Designing an antibody against a Novosphingobium DUF4376 protein

The target was a DUF4376 domain-containing protein from Novosphingobium.

Target sequence: MAHIFHIEREGHGGDPQPISLPEWTEVVARVEGVRMAHGDACAINPLTEDRIVIPNRGGDVELFRPDCQQWMRALWWTPEGTVRFAAPATDEDPVVQTAKVLAAQLEARVVDDDGRVYN

Starting antibody Fv, numbered sequentially along each chain: VH: QVQLLQSGAELVRPGASVTLSCKASGYFDILVLYHWVKQTPVRGLDWIGAFLPLIGTTASNQKVKGRAILTADKSSSTAYMELRSLTSEDSAVYYCTRSELDGGMDVWGTGTTVTVSS VL: DVLMTQTPLSLPVSLGGQASISCRSSQSVLNSNGITLFEWYLQKPGQSPKLLIYKVSNRASGVPDRFSGSGSGTDFTLKISRVETEDLGVYYCFQLRKKSGTFGGGTKLEIK

A model of the two together, with the target as the first chain:
Amino acid sequence: MAHIFHIEREGHGGDPQPISLPEWTEVVARVEGVRMAHGDACAINPLTEDRIVIPNRGGDVELFRPDCQQWMRALWWTPEGTVRFAAPATDEDPVVQTAKVLAAQLEARVVDDDGRVYN
Amino acid sequence: QVQLLQSGAELVRPGASVTLSCKASGYFDILVLYHWVKQTPVRGLDWIGAFLPLIGTTASNQKVKGRAILTADKSSSTAYMELRSLTSEDSAVYYCTRSELDGGMDVWGTGTTVTVSS
Amino acid sequence: DVLMTQTPLSLPVSLGGQASISCRSSQSVLNSNGITLFEWYLQKPGQSPKLLIYKVSNRASGVPDRFSGSGSGTDFTLKISRVETEDLGVYYCFQLRKKSGTFGGGTKLEIK
């Protein structure tokens, strides 16, 4: 299922309060289990079977997944000042809990595609 | 959960074109494939093609060769299929669906019925 | 293009019984990256198709473990143990190689 979650920040009137790339970078450095990704992401385009590059414009973040002992790209900062991540496959996936920790330090919220807030 | 909301039924003449729409509720993901699938009682399911918005890649079945144009508009969260030069063989239910790049079509619209009157 | 032959066309089964559905492709569906994009779908009357199995043997979210997929290259099988009334409908296999996406012709699973 396509399910994208967001870390976003709003004022009392609902106005967006963008998260800057420097802020994002500093918060990631302080939180265990995440680190800034270096380089671009890669995937296979099944329609051509060619490798495609997903540019890292700054702010891509890897999350450590204890069950497979691997660092995996999980969160993406956007120039609009939000952070996006894919919904977890299971309730035990650390991504939502880690995103809540990151969001708290940014005075931001974790929100899904339907507008549901996760505190 | 993402839902794919498809446009309503279409009644069209032979030789005309039709544009079918498929709106993603919530976030429009550019890192997935959006597929179109035709269904008739005689032939069952037929894959028409797919579109990858990230880099604009399209692919379509040889059977529709050049008649199907797959696009999307990120600002409206909507995928489109224009099917040109319609014949009675194009009368069908058309589904939009999406998949991860290495996954299956896990979200399906409810389908749009196209009737080409002869 | 890849042709897909799905058998049987109709499969009567007893409740609690087992069912086996086969798909054979005209050429290998192993792609140039070592990935096999091969899937199984169920369509119940009046509903859109639903994904059961992807990448040959991976169950989609919420699919019971009595569904299992297997195969490689050109030959693929869906097995259903302990068939229940909710399993009735038409099953389709699907493969994707570049611009050649192909569904099988379908198998109607029904009670004897």

Every structure and outcome here was computed by prediction rather than measured.

The first design combined light-chain Ser32Lys, Asn33His and Ala60Ile, and predicted binding improved. Lys32 traded serine's hydrogen bonds to target Glu49 for packing. His33 kept asparagine's backbone hydrogen bond to Glu49 while extending its contacts to target Arg51. Ile60 reached target Met1 and His3, where alanine had made no steady contact. The larger side chains probably covered more surface, and together they gave the working design.

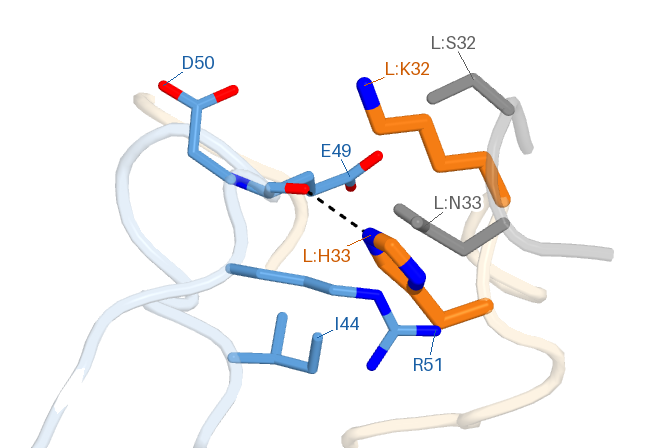
Light-chain Asn33His and Ser32Lys by target Ile44, Glu49, Asp50 and Arg51, with old side chains gray, new ones orange and the target blue. These views use one predicted model apiece and draw its polar contacts as dashes; the description keeps to bonds found in a majority of the models.

Heavy-chain Asp29Glu with light-chain Ile60Leu was predicted to be about neutral. The longer Glu29 kept the salt bridge to target Arg84 and added one to Arg57, while Leu60 lay against target Ala2 as well as Met1 and His3. Both changes preserved the existing chemistry, and neither was kept.

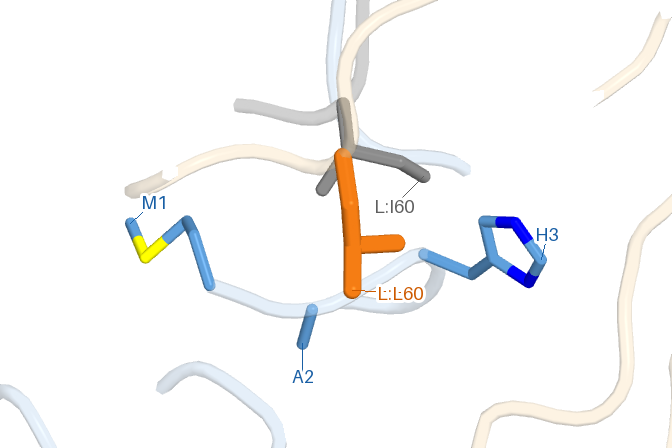
Light-chain Ile60Leu beside target Met1, Ala2 and His3.

Introducing heavy-chain Leu54Gly and Gly103Leu decreased predicted affinity. Leu54 had brushed the target from Ile52 to Pro55, and Gly103 had grazed target His3; neither replacement held a steady contact. The antibody shifted, and heavy-chain Asp29 lost its salt bridge to target Arg84. Altered loop flexibility may have contributed, and the pair was dropped.

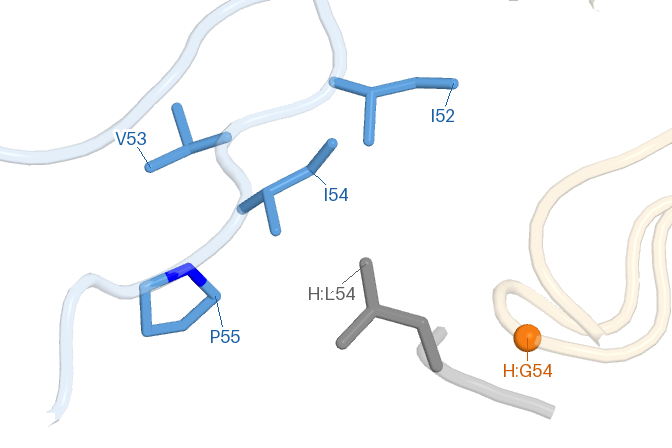
Heavy-chain Leu54Gly beside target Ile52, Val53, Ile54 and Pro55.

Heavy-chain Leu33Lys, Leu52Phe and Leu54Ile were expected to weaken binding. Phe52 met target Asn45 and Ile52 more fully than leucine had, and Ile54 made only light contact, like its predecessor. Lys33 still sat against target Pro46 and Leu47, but a charge beside that hydrophobic pair was plausibly costly. The working design stood.

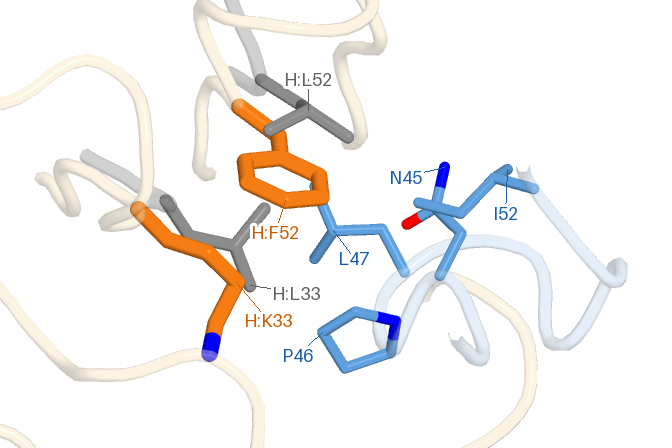
Heavy-chain Leu52Phe and Leu33Lys near target Asn45, Pro46, Leu47 and Ile52.

With light-chain Asn31Phe, Leu37Trp and Leu96Ser, the modelled antibody gripped the target less tightly. Phe31 rested against target Glu49 as asparagine had. Both leucines had lightly touched target Pro46, and neither the bulky tryptophan nor the small, polar serine maintained that contact. A poorer fit around the proline could explain the result, and the changes were discarded.

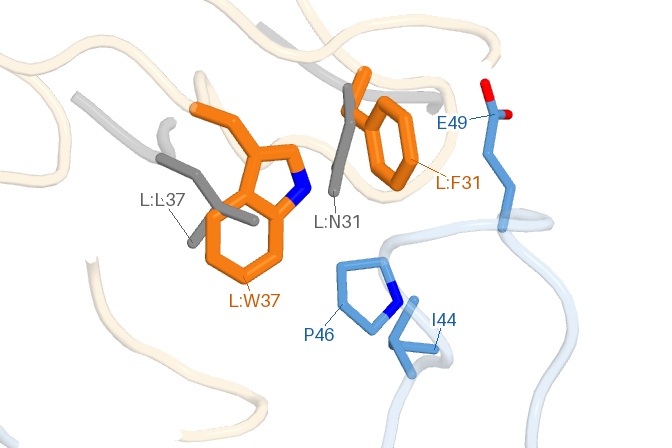
Light-chain Asn31Phe and Leu37Trp near target Ile44, Pro46 and Glu49.

Against the working design, heavy-chain Leu101Gly and Asp106Asn with light-chain Tyr54Asn had a looser predicted hold. Gly101 retained little of leucine's contact with target Pro46. Asn106 lost aspartate's hydrogen bond to target His3, and Asn54 lost the tyrosine's packing against that same histidine. The antibody shifted, plausibly because two patches had weakened at once. Nothing was carried forward.

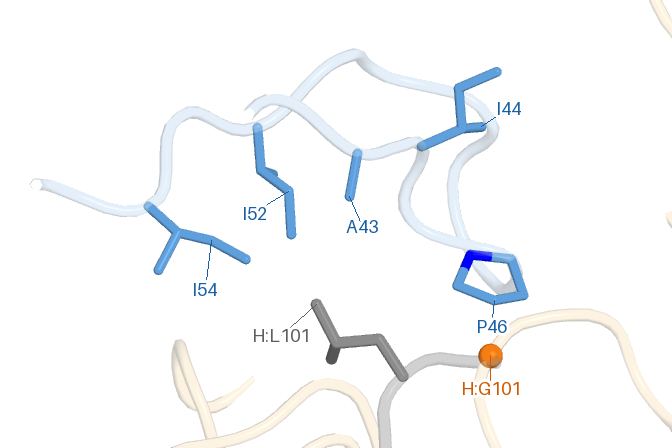
Heavy-chain Leu101Gly near target Ala43, Ile44, Pro46, Ile52 and Ile54.

For heavy-chain Phe51Met with light-chain Asn31Thr and Leu37Ile, predicted binding stayed about the same. Met51 skimmed target Leu47 as phenylalanine had, and Thr31 remained against target Glu49. Ile37 met target Pro46 more firmly than leucine, but light-chain Lys32 and His33 lost their packing with Glu49. Gains and losses may have cancelled, and the working design stayed.

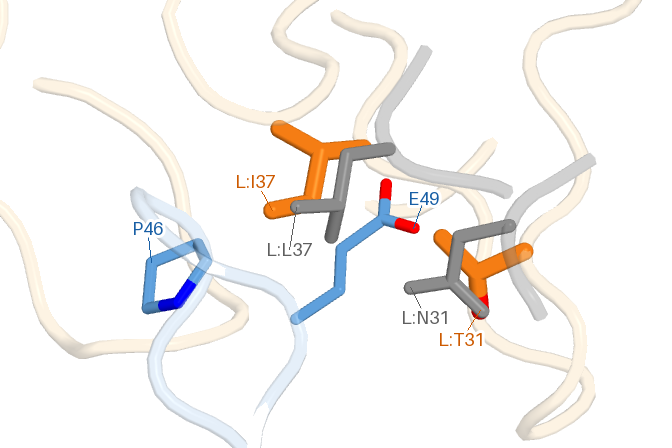
Light-chain Asn31Thr and Leu37Ile beside target Pro46 and Glu49.

Heavy-chain Tyr27Phe with light-chain Lys32Arg and Arg97Ser came out roughly neutral in the prediction. Phe27 kept tyrosine's contact with target Glu80 but not Arg84. Ser97 gave up the salt bridge to target Glu49, while Arg32 gained one to Asp50 and a hydrogen bond to the Glu49 backbone. One charge pair perhaps stood in for the other. These changes were not adopted.

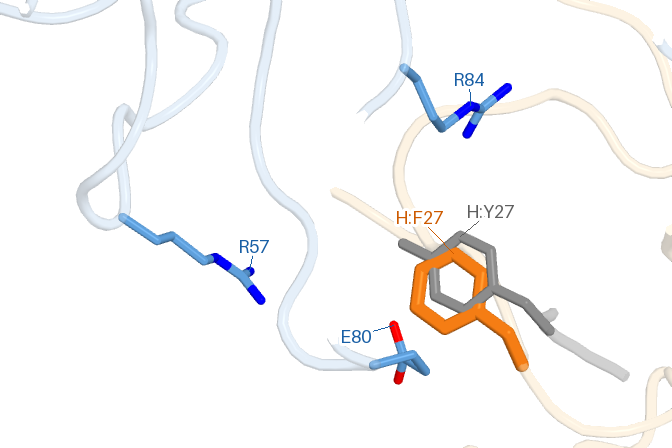
Heavy-chain Tyr27Phe near target Arg57, Glu80 and Arg84.

Introducing heavy-chain Leu101Tyr with light-chain Asn31Lys and Leu96Val sharply decreased predicted affinity. The antibody could no longer be placed reliably, so its new contacts were unknown. Both leucines had touched target Pro46, and Asn31 had sat against target Glu49. Reshaping the fit around the proline may have been disruptive, though no single change could be blamed. All were dropped.

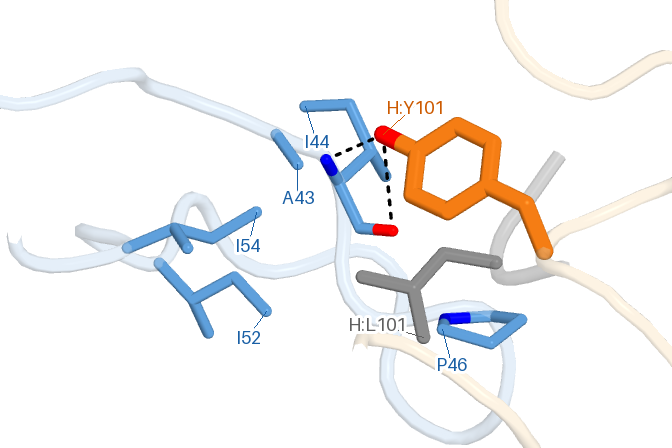
Heavy-chain Leu101Tyr near target Ala43, Ile44, Pro46, Ile52 and Ile54.

Heavy-chain Leu31Asp and Thr58Val with light-chain Phe38Leu were expected to improve binding. Asp31 lay against target Ile54 as leucine had, Val58 lost threonine's faint contact with target Leu47, and light-chain position 38 had no steady contact before or after. Those contacts did not explain the gain, which may have been indirect: heavy-chain Tyr27 now hydrogen-bonded to target Arg57, while heavy-chain Leu54 settled against target Pro55 and light-chain Leu96 against target Pro46. This became the working design.

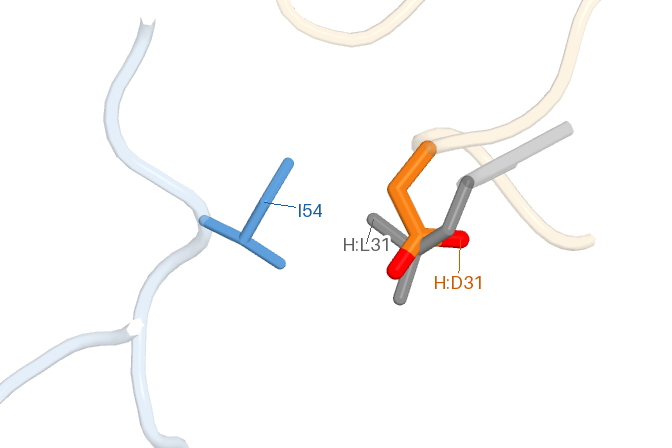
Heavy-chain Leu31Asp beside target Ile54.

Adding heavy-chain Ile30Thr and light-chain Asn31His gave a modelled antibody that gripped more tightly. Heavy-chain position 30 made no steady contact in either form. His31 kept asparagine's contact with target Glu49 and also reached Pro46, which light-chain Leu37 now met too. A polar ring plausibly suited this spot between an acid and a proline, although it was not tested alone. Both changes joined the working design.

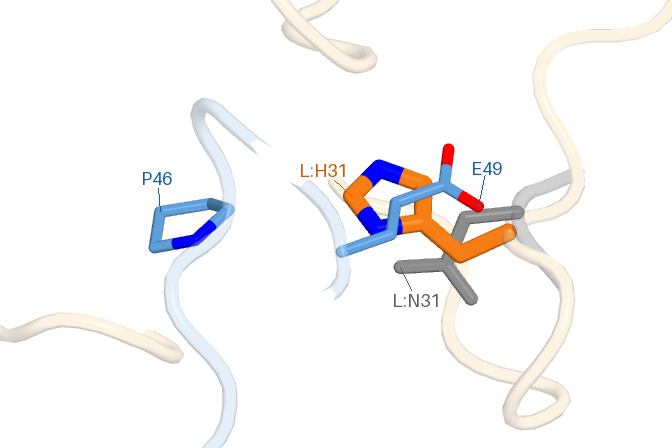
Light-chain Asn31His beside target Pro46 and Glu49.

Judged against that design, heavy-chain Asp29Met and Asp106Ser with light-chain Tyr54Trp had a predicted hold that was about as firm. Met29 replaced the salt bridge to target Arg84 with packing, but heavy-chain Asp31 took over the bridge. Ser106 hydrogen-bonded to the backbone of target Ala2 instead of to His3, and removed a negative charge near target Asp113. Trp54 lay against target Met1 and Ala2 rather than His3. These exchanges appeared to balance and were not kept.

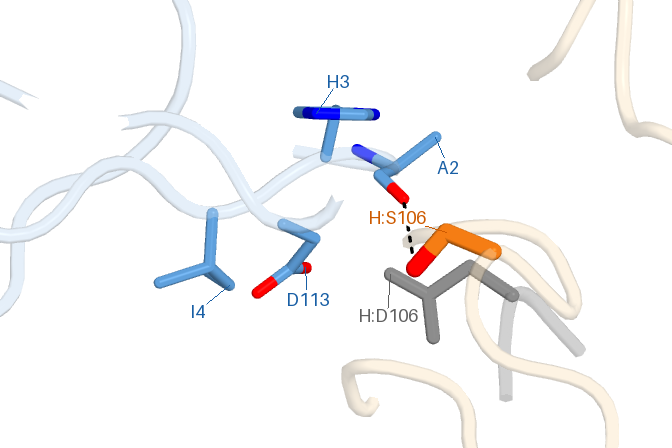
Heavy-chain Asp106Ser near target Ala2, His3, Ile4 and Asp113.

With heavy-chain Ile55Leu and light-chain Tyr54Asp and Ser61Ala, predicted binding deteriorated. Leu55 preserved the contact with target Ile52, but Asp54 lost the tyrosine's contact with target His3. Ser61 had hydrogen-bonded to target Tyr118 and the backbone of Ala2; alanine kept only the packing against target Phe5. A weaker hold on the target's N-terminal end was the likely cost, and the working design stood.

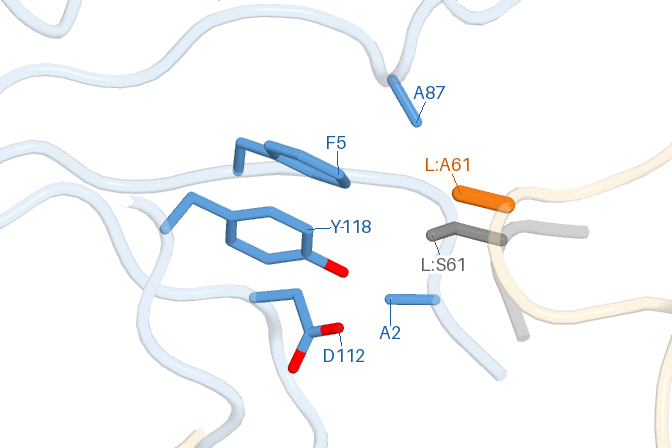
Light-chain Ser61Ala near target Ala2, Phe5, Ala87, Asp112 and Tyr118.

Heavy-chain Asp31Phe with Leu52Asn was a large predicted setback, and it was discarded. No reliable placement on the target emerged. Asp31 had rested against target Ile54, and Leu52 had grazed target Asn45 and Ile52. Because both leucine and aspartate had been accommodated at position 31, the bulk of phenylalanine was one possible cause; losing a hydrophobic side chain at position 52 was another.

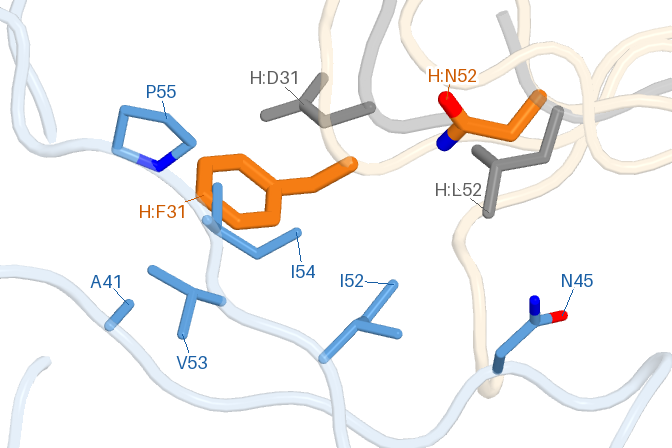
Heavy-chain Asp31Phe and Leu52Asn, laid onto the earlier design's pose, near target Ala41, Asn45 and Ile52 through Pro55.

The best design overall carried heavy-chain Ile30Thr, Leu31Asp and Thr58Val with light-chain Asn31His, Ser32Lys, Asn33His, Phe38Leu and Ala60Ile. It was predicted to bind far better than the start, with moderate confidence in the modelled interface.

Its sequence: VH: QVQLLQSGAELVRPGASVTLSCKASGYFDTDVLYHWVKQTPVRGLDWIGAFLPLIGTVASNQKVKGRAILTADKSSSTAYMELRSLTSEDSAVYYCTRSELDGGMDVWGTGTTVTVSS VL: DVLMTQTPLSLPVSLGGQASISCRSSQSVLHKHGITLLEWYLQKPGQSPKLLIYKVSNRISGVPDRFSGSGSGTDFTLKISRVETEDLGVYYCFQLRKKSGTFGGGTKLEIK

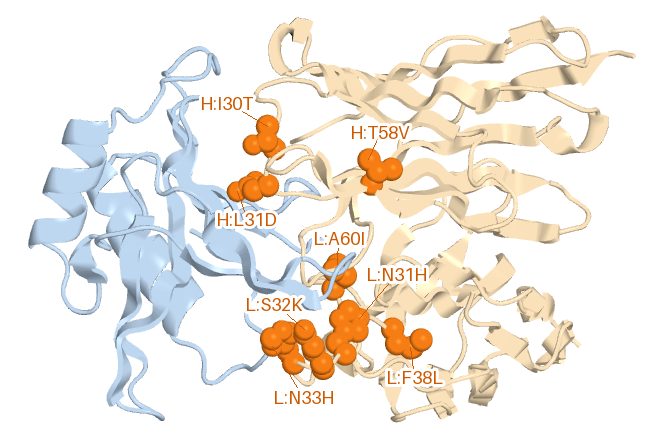
The whole final complex, with the target pale blue, the antibody pale orange and side chains that differ from the start as orange spheres.

Around target Pro46 and Leu47, the predictions favored medium-sized hydrophobic side chains: leucines at heavy-chain 33 and 101 and light-chain 37 and 96, alongside heavy-chain Thr57, which hydrogen-bonded to target Asn45. Heavy-chain Leu54 and Ile55 covered the neighboring target Ile52, Ile54 and Pro55. Target Glu49 was best served by polar and basic partners, namely light-chain His31, Lys32, His33, Arg97 and Lys98, while target Arg84 paired with an acid in the first heavy-chain binding loop. The target's N-terminal end favored an aromatic at light-chain 54, a branched hydrophobic residue at light-chain 60, and hydrogen bonds from light-chain Ser61 and heavy-chain position 106.

Since changes always came in groups, the warnings are inferences too. The predictions argued against shrinking, greatly enlarging or charging the leucines around target Pro46, replacing heavy-chain Leu52, placing a bulky ring at heavy-chain 31, or putting a small polar residue at light-chain 54. Salt bridges looked more negotiable, provided another residue supplied one nearby.